Interviewer: An isoleucine sits in a loop of this bacterial ferredoxin, right beside a cysteine, and a nanobody is modelled against it.

The ferredoxin target is MTRDIAGLTVEIDRTLCIGSGSCVGLAGEIFEIDEQNLVRFQEDPPDIDPERLKEACAVCPVDALRVYDDDEQVVP

The starting nanobody is QVQLQESGGGLVQAGGSLRLSCAASGTIFSDDLNGWYRQAPGKERELVAGILSDRIIRYADSVKGRFTISRDNAKNTVYLQMNSLKPEDTAVYYCAVVRLINPRTYRYEAYWGQGTQVTVSS

How should we read the comparisons?

Designer: Structures and outcomes are all computed, not measured, and a change in binding reflects how a structure prediction model rates the interface. Each design is compared with the parent, the best so far. Numbering is sequential along each chain, not by an antibody scheme. That isoleucine is the target's I18, contacted by the binder's L33, L52 and V98.

Interviewer: What do G35H and T105V do?

Designer: They are predicted to diminish binding sharply. The binder's G35, in CDR1, grazes target I18, and its T105, in CDR3, grazes target L26. The variant has no reliable pose. Histidine may not fit where glycine sits, but the edits can't be separated.

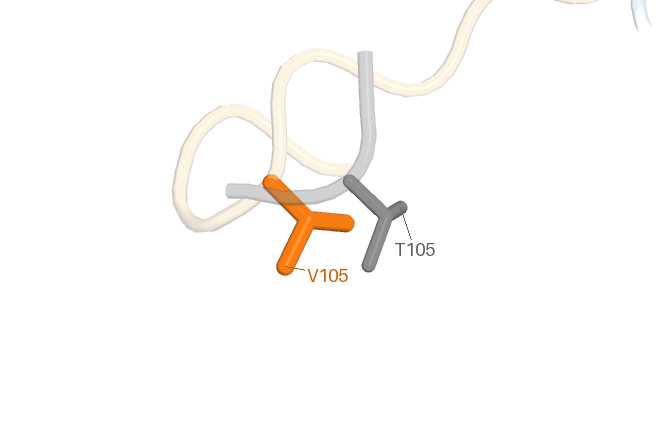
T105V is laid onto the parent's pose, with the old side chain gray, the new one orange, and no target residue (blue in other close-ups) near enough to draw. Each close-up shows one of several predicted models, with close polar atoms joined by dashes; the text follows the consensus of the predictions, so the two can differ.

Interviewer: And G35I with Y108H?

Designer: Computed binding goes far down. In CDR3, Y108 lies against target S20 and P61 and hydrogen-bonds to the S20 backbone. A smaller, more polar ring might cover that surface poorly, or isoleucine might crowd I18. The model gives no trustworthy placement.

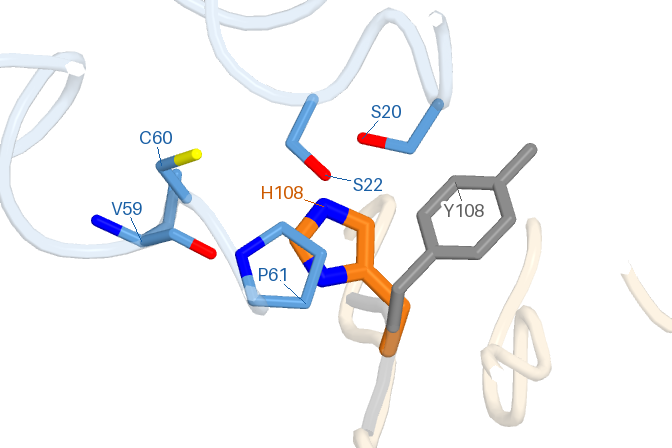
Y108H is laid onto the parent's pose near target S20, S22 and P61.

Interviewer: What about L52T and Y108R?

Designer: The pair is predicted to be damaging, and the pose becomes uncertain. L52, in CDR2, rests on target I18 and N37. Threonine offers less hydrophobic surface there, while arginine replaces the ring on P61 with a flexible, charged chain. Either could matter.

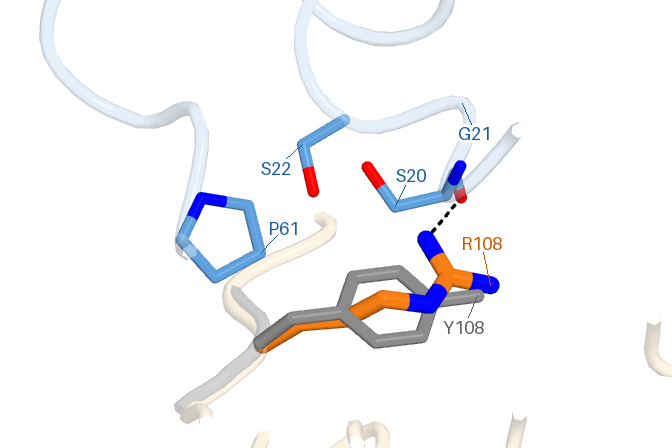
Y108R appears with target S20, S22 and P61.

Interviewer: Suppose we make L33I and Y108L.

Designer: That is predicted to be very harmful, with no dependable pose. L33, in CDR1, nestles against target I18 and S20. Both replacements are hydrophobic, so oiliness alone seems insufficient.

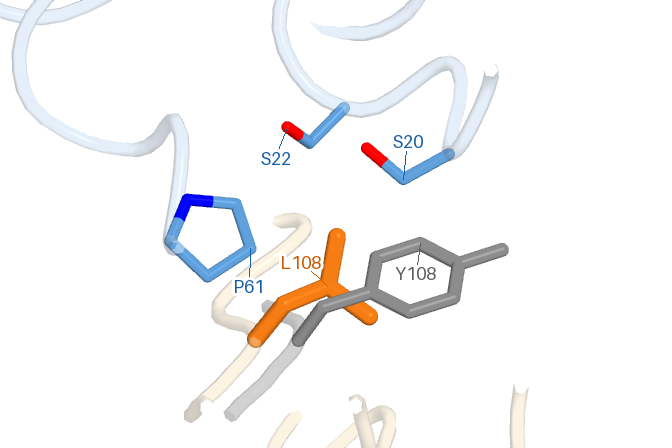
Y108L is shown beside target S20, S22 and P61.

Interviewer: How does L33D fare alone?

Designer: Computed binding goes down, and the model can't settle on a placement. Aspartate puts a short, charged group where leucine covers target I18, probably a poor match for that nonpolar side chain.

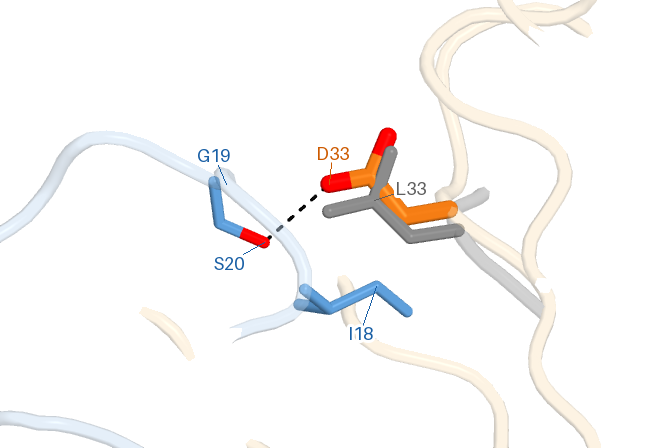
L33D is drawn with target I18, G19 and S20.

Interviewer: What happens with S53T and R58N in CDR2?

Designer: They are predicted to be tolerated, with essentially no change. S53 skims target G19 and N37, whereas threonine makes no lasting contact. R58 lies on target L38, and asparagine instead hydrogen-bonds to the Q36 backbone. The binder's L52 also loses I18. Gains and losses may cancel, and the parent stays.

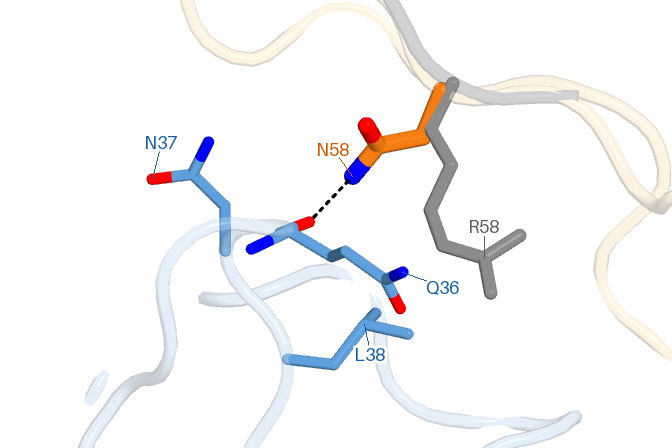
R58N sits near target Q36, N37 and L38.

Interviewer: And R58M with Y108N?

Designer: They are predicted to diminish binding greatly. Methionine could plausibly rest on target L38 as arginine does, but asparagine can't offer P61 a broad ring. With no credible pose, that remains conjecture.

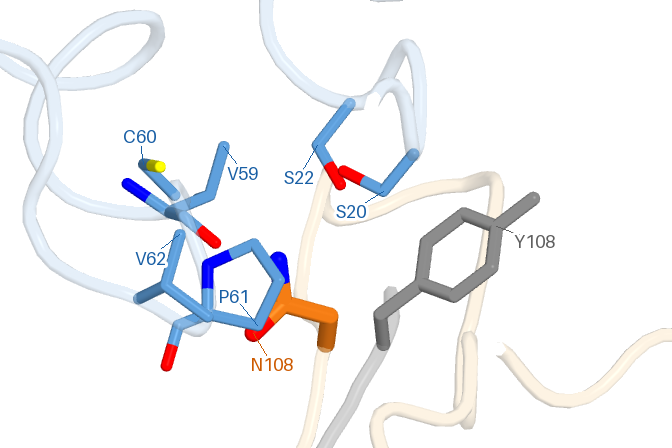
Y108N is overlaid on the parent's pose near target S20, S22 and P61.

Interviewer: What of S53N and V98Y?

Designer: Computed binding goes down steeply, and no convincing pose emerges. V98, in CDR3, touches both I18 and P61 of the target. Tyrosine may be too large for that space, though S53N could contribute.

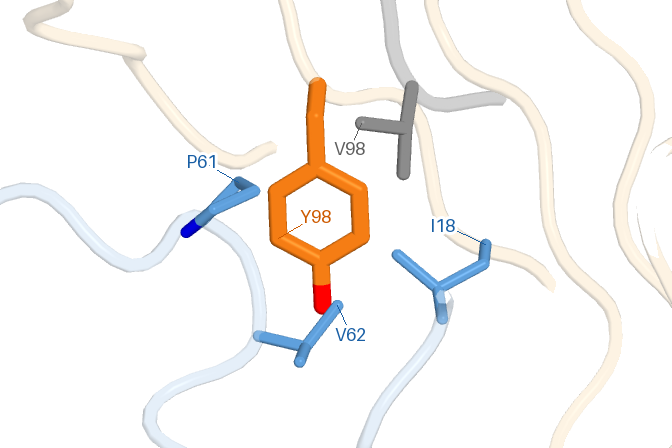
V98Y is shown with target I18, P61 and V62.

Interviewer: How about I56V and Y108F?

Designer: These are predicted to boost binding, and this design becomes the parent. In CDR2, I56 only brushes target N37, while valine settles against it. F108 gives up the hydroxyl's bond to S20, keeps its ring on S20 and P61, and adds S22. Elsewhere, the binder's L52 loses N37, and its Y106 loses a backbone hydrogen bond to S22. Better nonpolar fit may outweigh those losses, but neither edit can claim the credit.

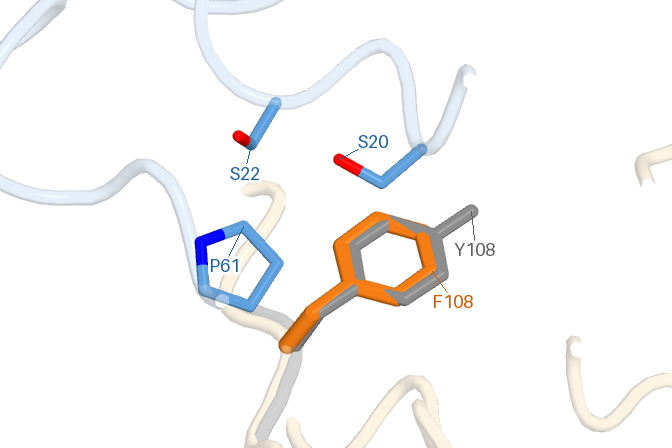
Y108F appears beside target S20, S22 and P61.

Interviewer: What does S53I do to this parent?

Designer: It is predicted to be advantageous and is carried forward. Here S53 hydrogen-bonds to the target's G19 backbone. Isoleucine merely grazes G19, and the binder's F108 loses S22, so the contacts don't explain the gain.

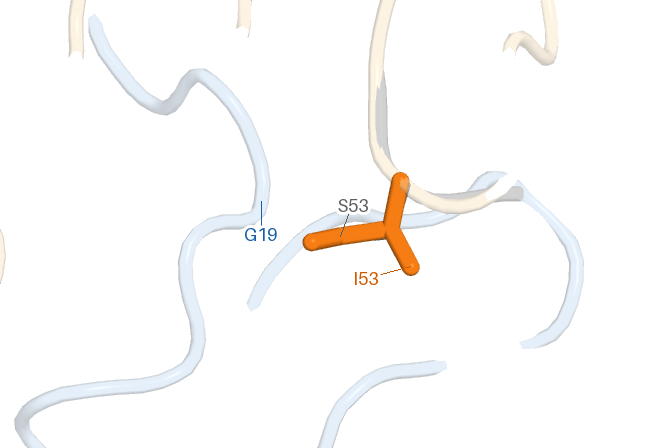
S53I is drawn next to target G19.

Interviewer: And I53T with F108Y?

Designer: Together they are predicted to be strongly damaging. Position 53 trades a faint touch on target G19 for one on N37, and framework residue L47 loses target I18. Tyrosine stays on S20 and P61 and restores the S20 hydrogen bond, which evidently doesn't guarantee a better prediction.

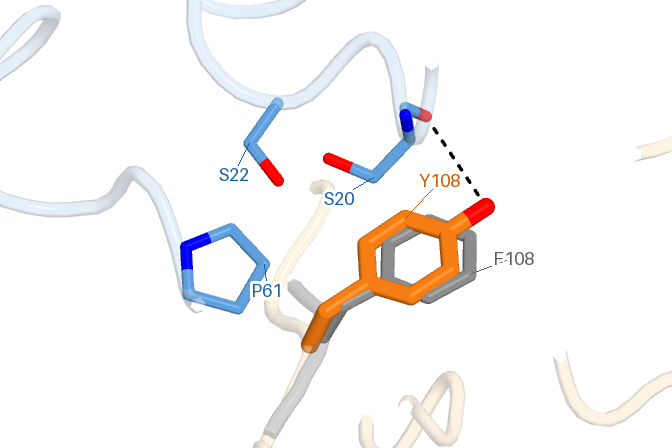
F108Y is shown with target S20, S22 and P61.

Interviewer: What about L33D and L52K?

Designer: They are predicted to be very harmful, leaving no reliable pose. Both leucines cover target I18, and charges would probably be costly to bury there. That agrees with the result for L33D alone.

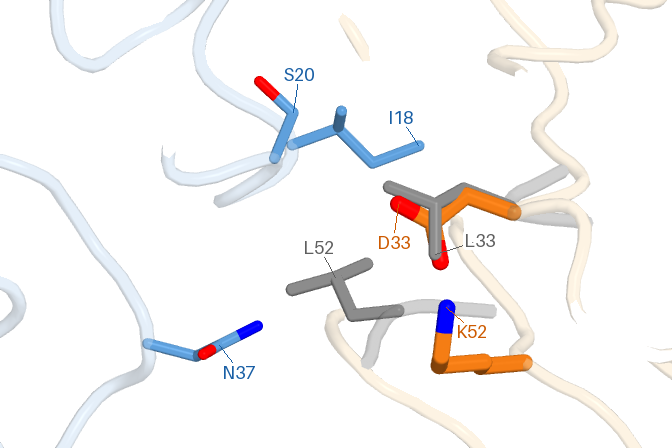
L33D and L52K appear with target I18, S20 and N37.

Interviewer: What comes of I53W and A110S?

Designer: Computed binding goes up, giving a new parent. Where isoleucine skims target G19, tryptophan lies against S20 and hydrogen-bonds to the backbone of G19 and S20. In CDR3, S110 keeps alanine's contact with target P61 and adds a hydrogen bond to its backbone. The binder's Y106 and F108 also pick up L26 and S22, respectively. Both new side chains can donate to exposed backbone, so either may help.

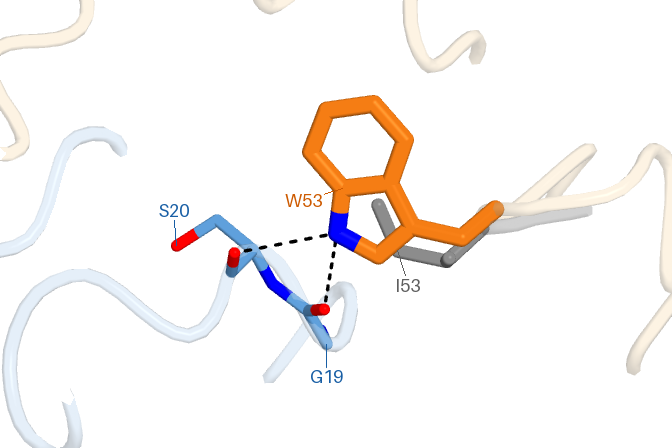
I53W is drawn beside target G19 and S20.

Interviewer: And W53K with F108Y?

Designer: The combination is predicted to diminish binding severely. Lysine holds no stable contact, forfeiting tryptophan's hold on target G19 and S20. Tyrosine retains S20, S22 and P61 and bonds to the S20 backbone, but the binder's L52 and V98 both come off I18. That loosening may be the cost, whichever edit causes it.

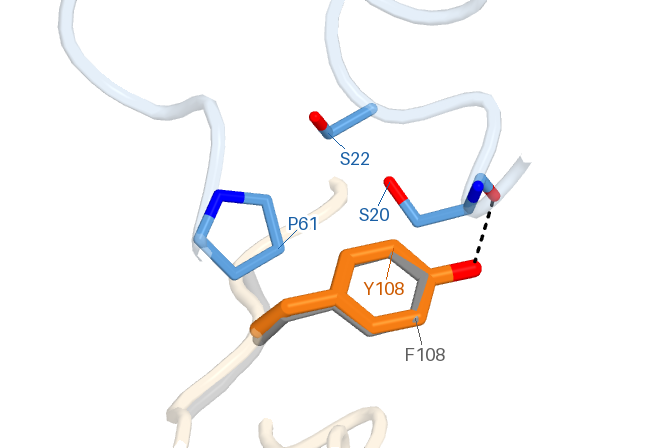
F108Y sits by target S20, S22 and P61.

Interviewer: How do G35H and F108H fare?

Designer: Computed binding goes far down, with no trustworthy pose. As before, histidine may crowd the spot where glycine grazes target I18, or substitute poorly for the ring on S20, S22 and P61.

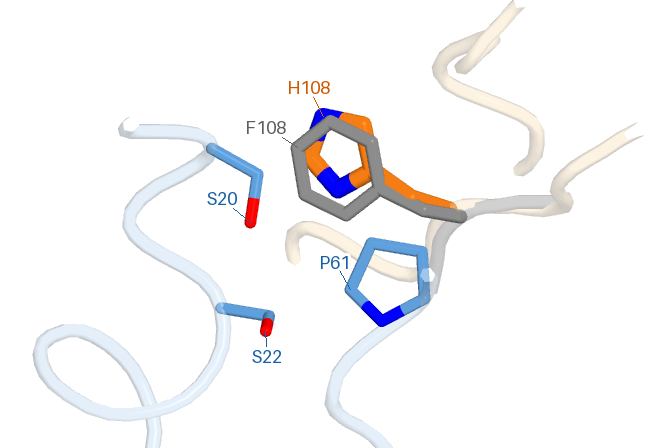
F108H is laid onto the parent's pose near target S20, S22 and P61.

Interviewer: What about L52P and F108Q?

Designer: They are predicted to be highly damaging, and the placement is uncertain. Proline could distort CDR2 where leucine meets target I18 and N37, while glutamine removes the aromatic face from P61.

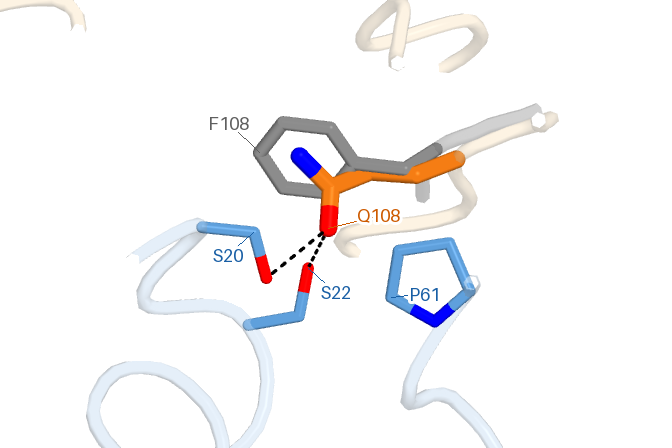
F108Q is shown with target S20, S22 and P61.

Interviewer: And L52F with R58G?

Designer: That design is predicted to be very harmful. Phenylalanine still reaches target I18 and N37, but glycine abandons L38. The lost contact, a more flexible backbone or an awkwardly large ring could each be responsible.

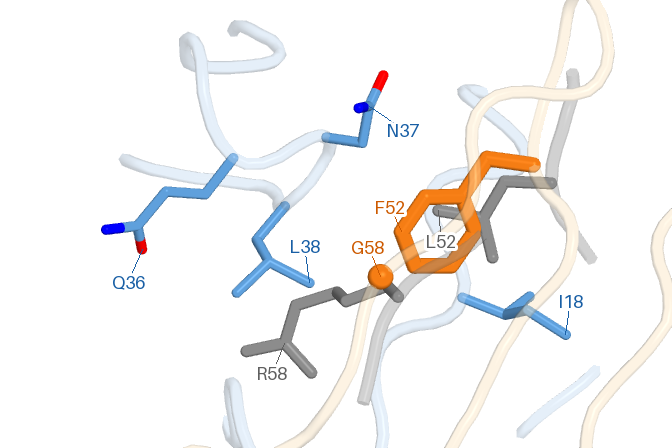
L52F and R58G appear with target I18, Q36, N37 and L38.

Interviewer: What does L33I do by itself?

Designer: It is predicted to diminish binding sharply. Isoleucine touches target I18 and S20 just as leucine does, but the binder's W53 no longer rests on S20. Branching nearer the backbone may disturb that neighbour, suggesting that exact shape matters here.

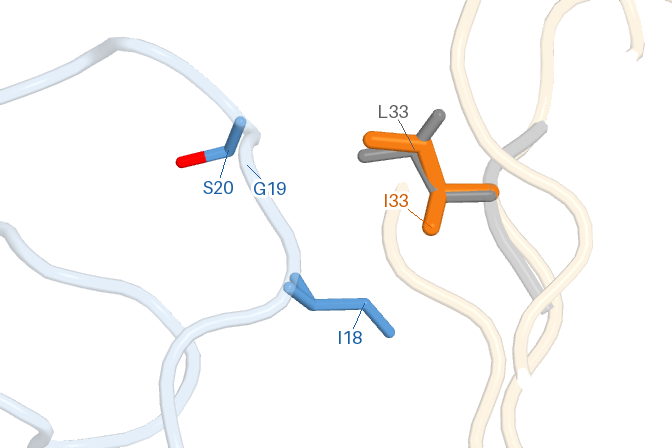
L33I is drawn with target I18, G19 and S20.

Interviewer: Which design is best overall?

Designer: The one carrying S53W, I56V, Y108F and A110S. It is predicted to bind far better than the start, and its modelled interface is confident.

Its sequence is QVQLQESGGGLVQAGGSLRLSCAASGTIFSDDLNGWYRQAPGKERELVAGILWDRVIRYADSVKGRFTISRDNAKNTVYLQMNSLKPEDTAVYYCAVVRLINPRTYRFESYWGQGTQVTVSS

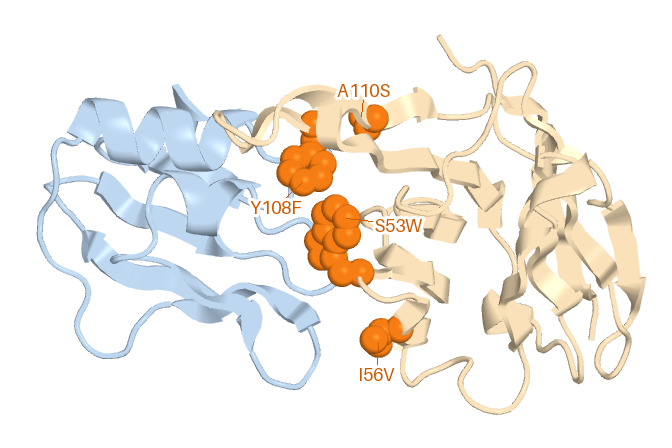
The final complex shows the target in pale blue, the binder in pale orange, and side chains differing from the start as orange spheres.

Interviewer: So what does this target want from a binder?

Designer: The predictions favor a closely fitted nonpolar surround for target I18, formed by the binder's L33, L47, L52 and V98. They favor an aromatic ring at 108 across target S20, S22 and P61, with phenylalanine in the best design. That design also offers hydrogen-bond donors to the target's backbone, a large one in W53 and a small one in S110, and has V56, though these edits are only assessed in pairs.

The binder's framework contributes too, although untested by edits: Y37 and R45 meet target L16, L47 bonds to the T15 backbone, W112 covers V62, and E44 forms a salt bridge with R66. At the edges, its R58 rests on target L38, and its Y106 on G25 and L26.

The clearest things to avoid are aspartate and isoleucine at 33, each predicted to be harmful alone. Paired edits also caution against bulk at 35 or 98, replacing L52, lysine at 53, glycine at 58, and histidine or non-aromatic side chains at 108.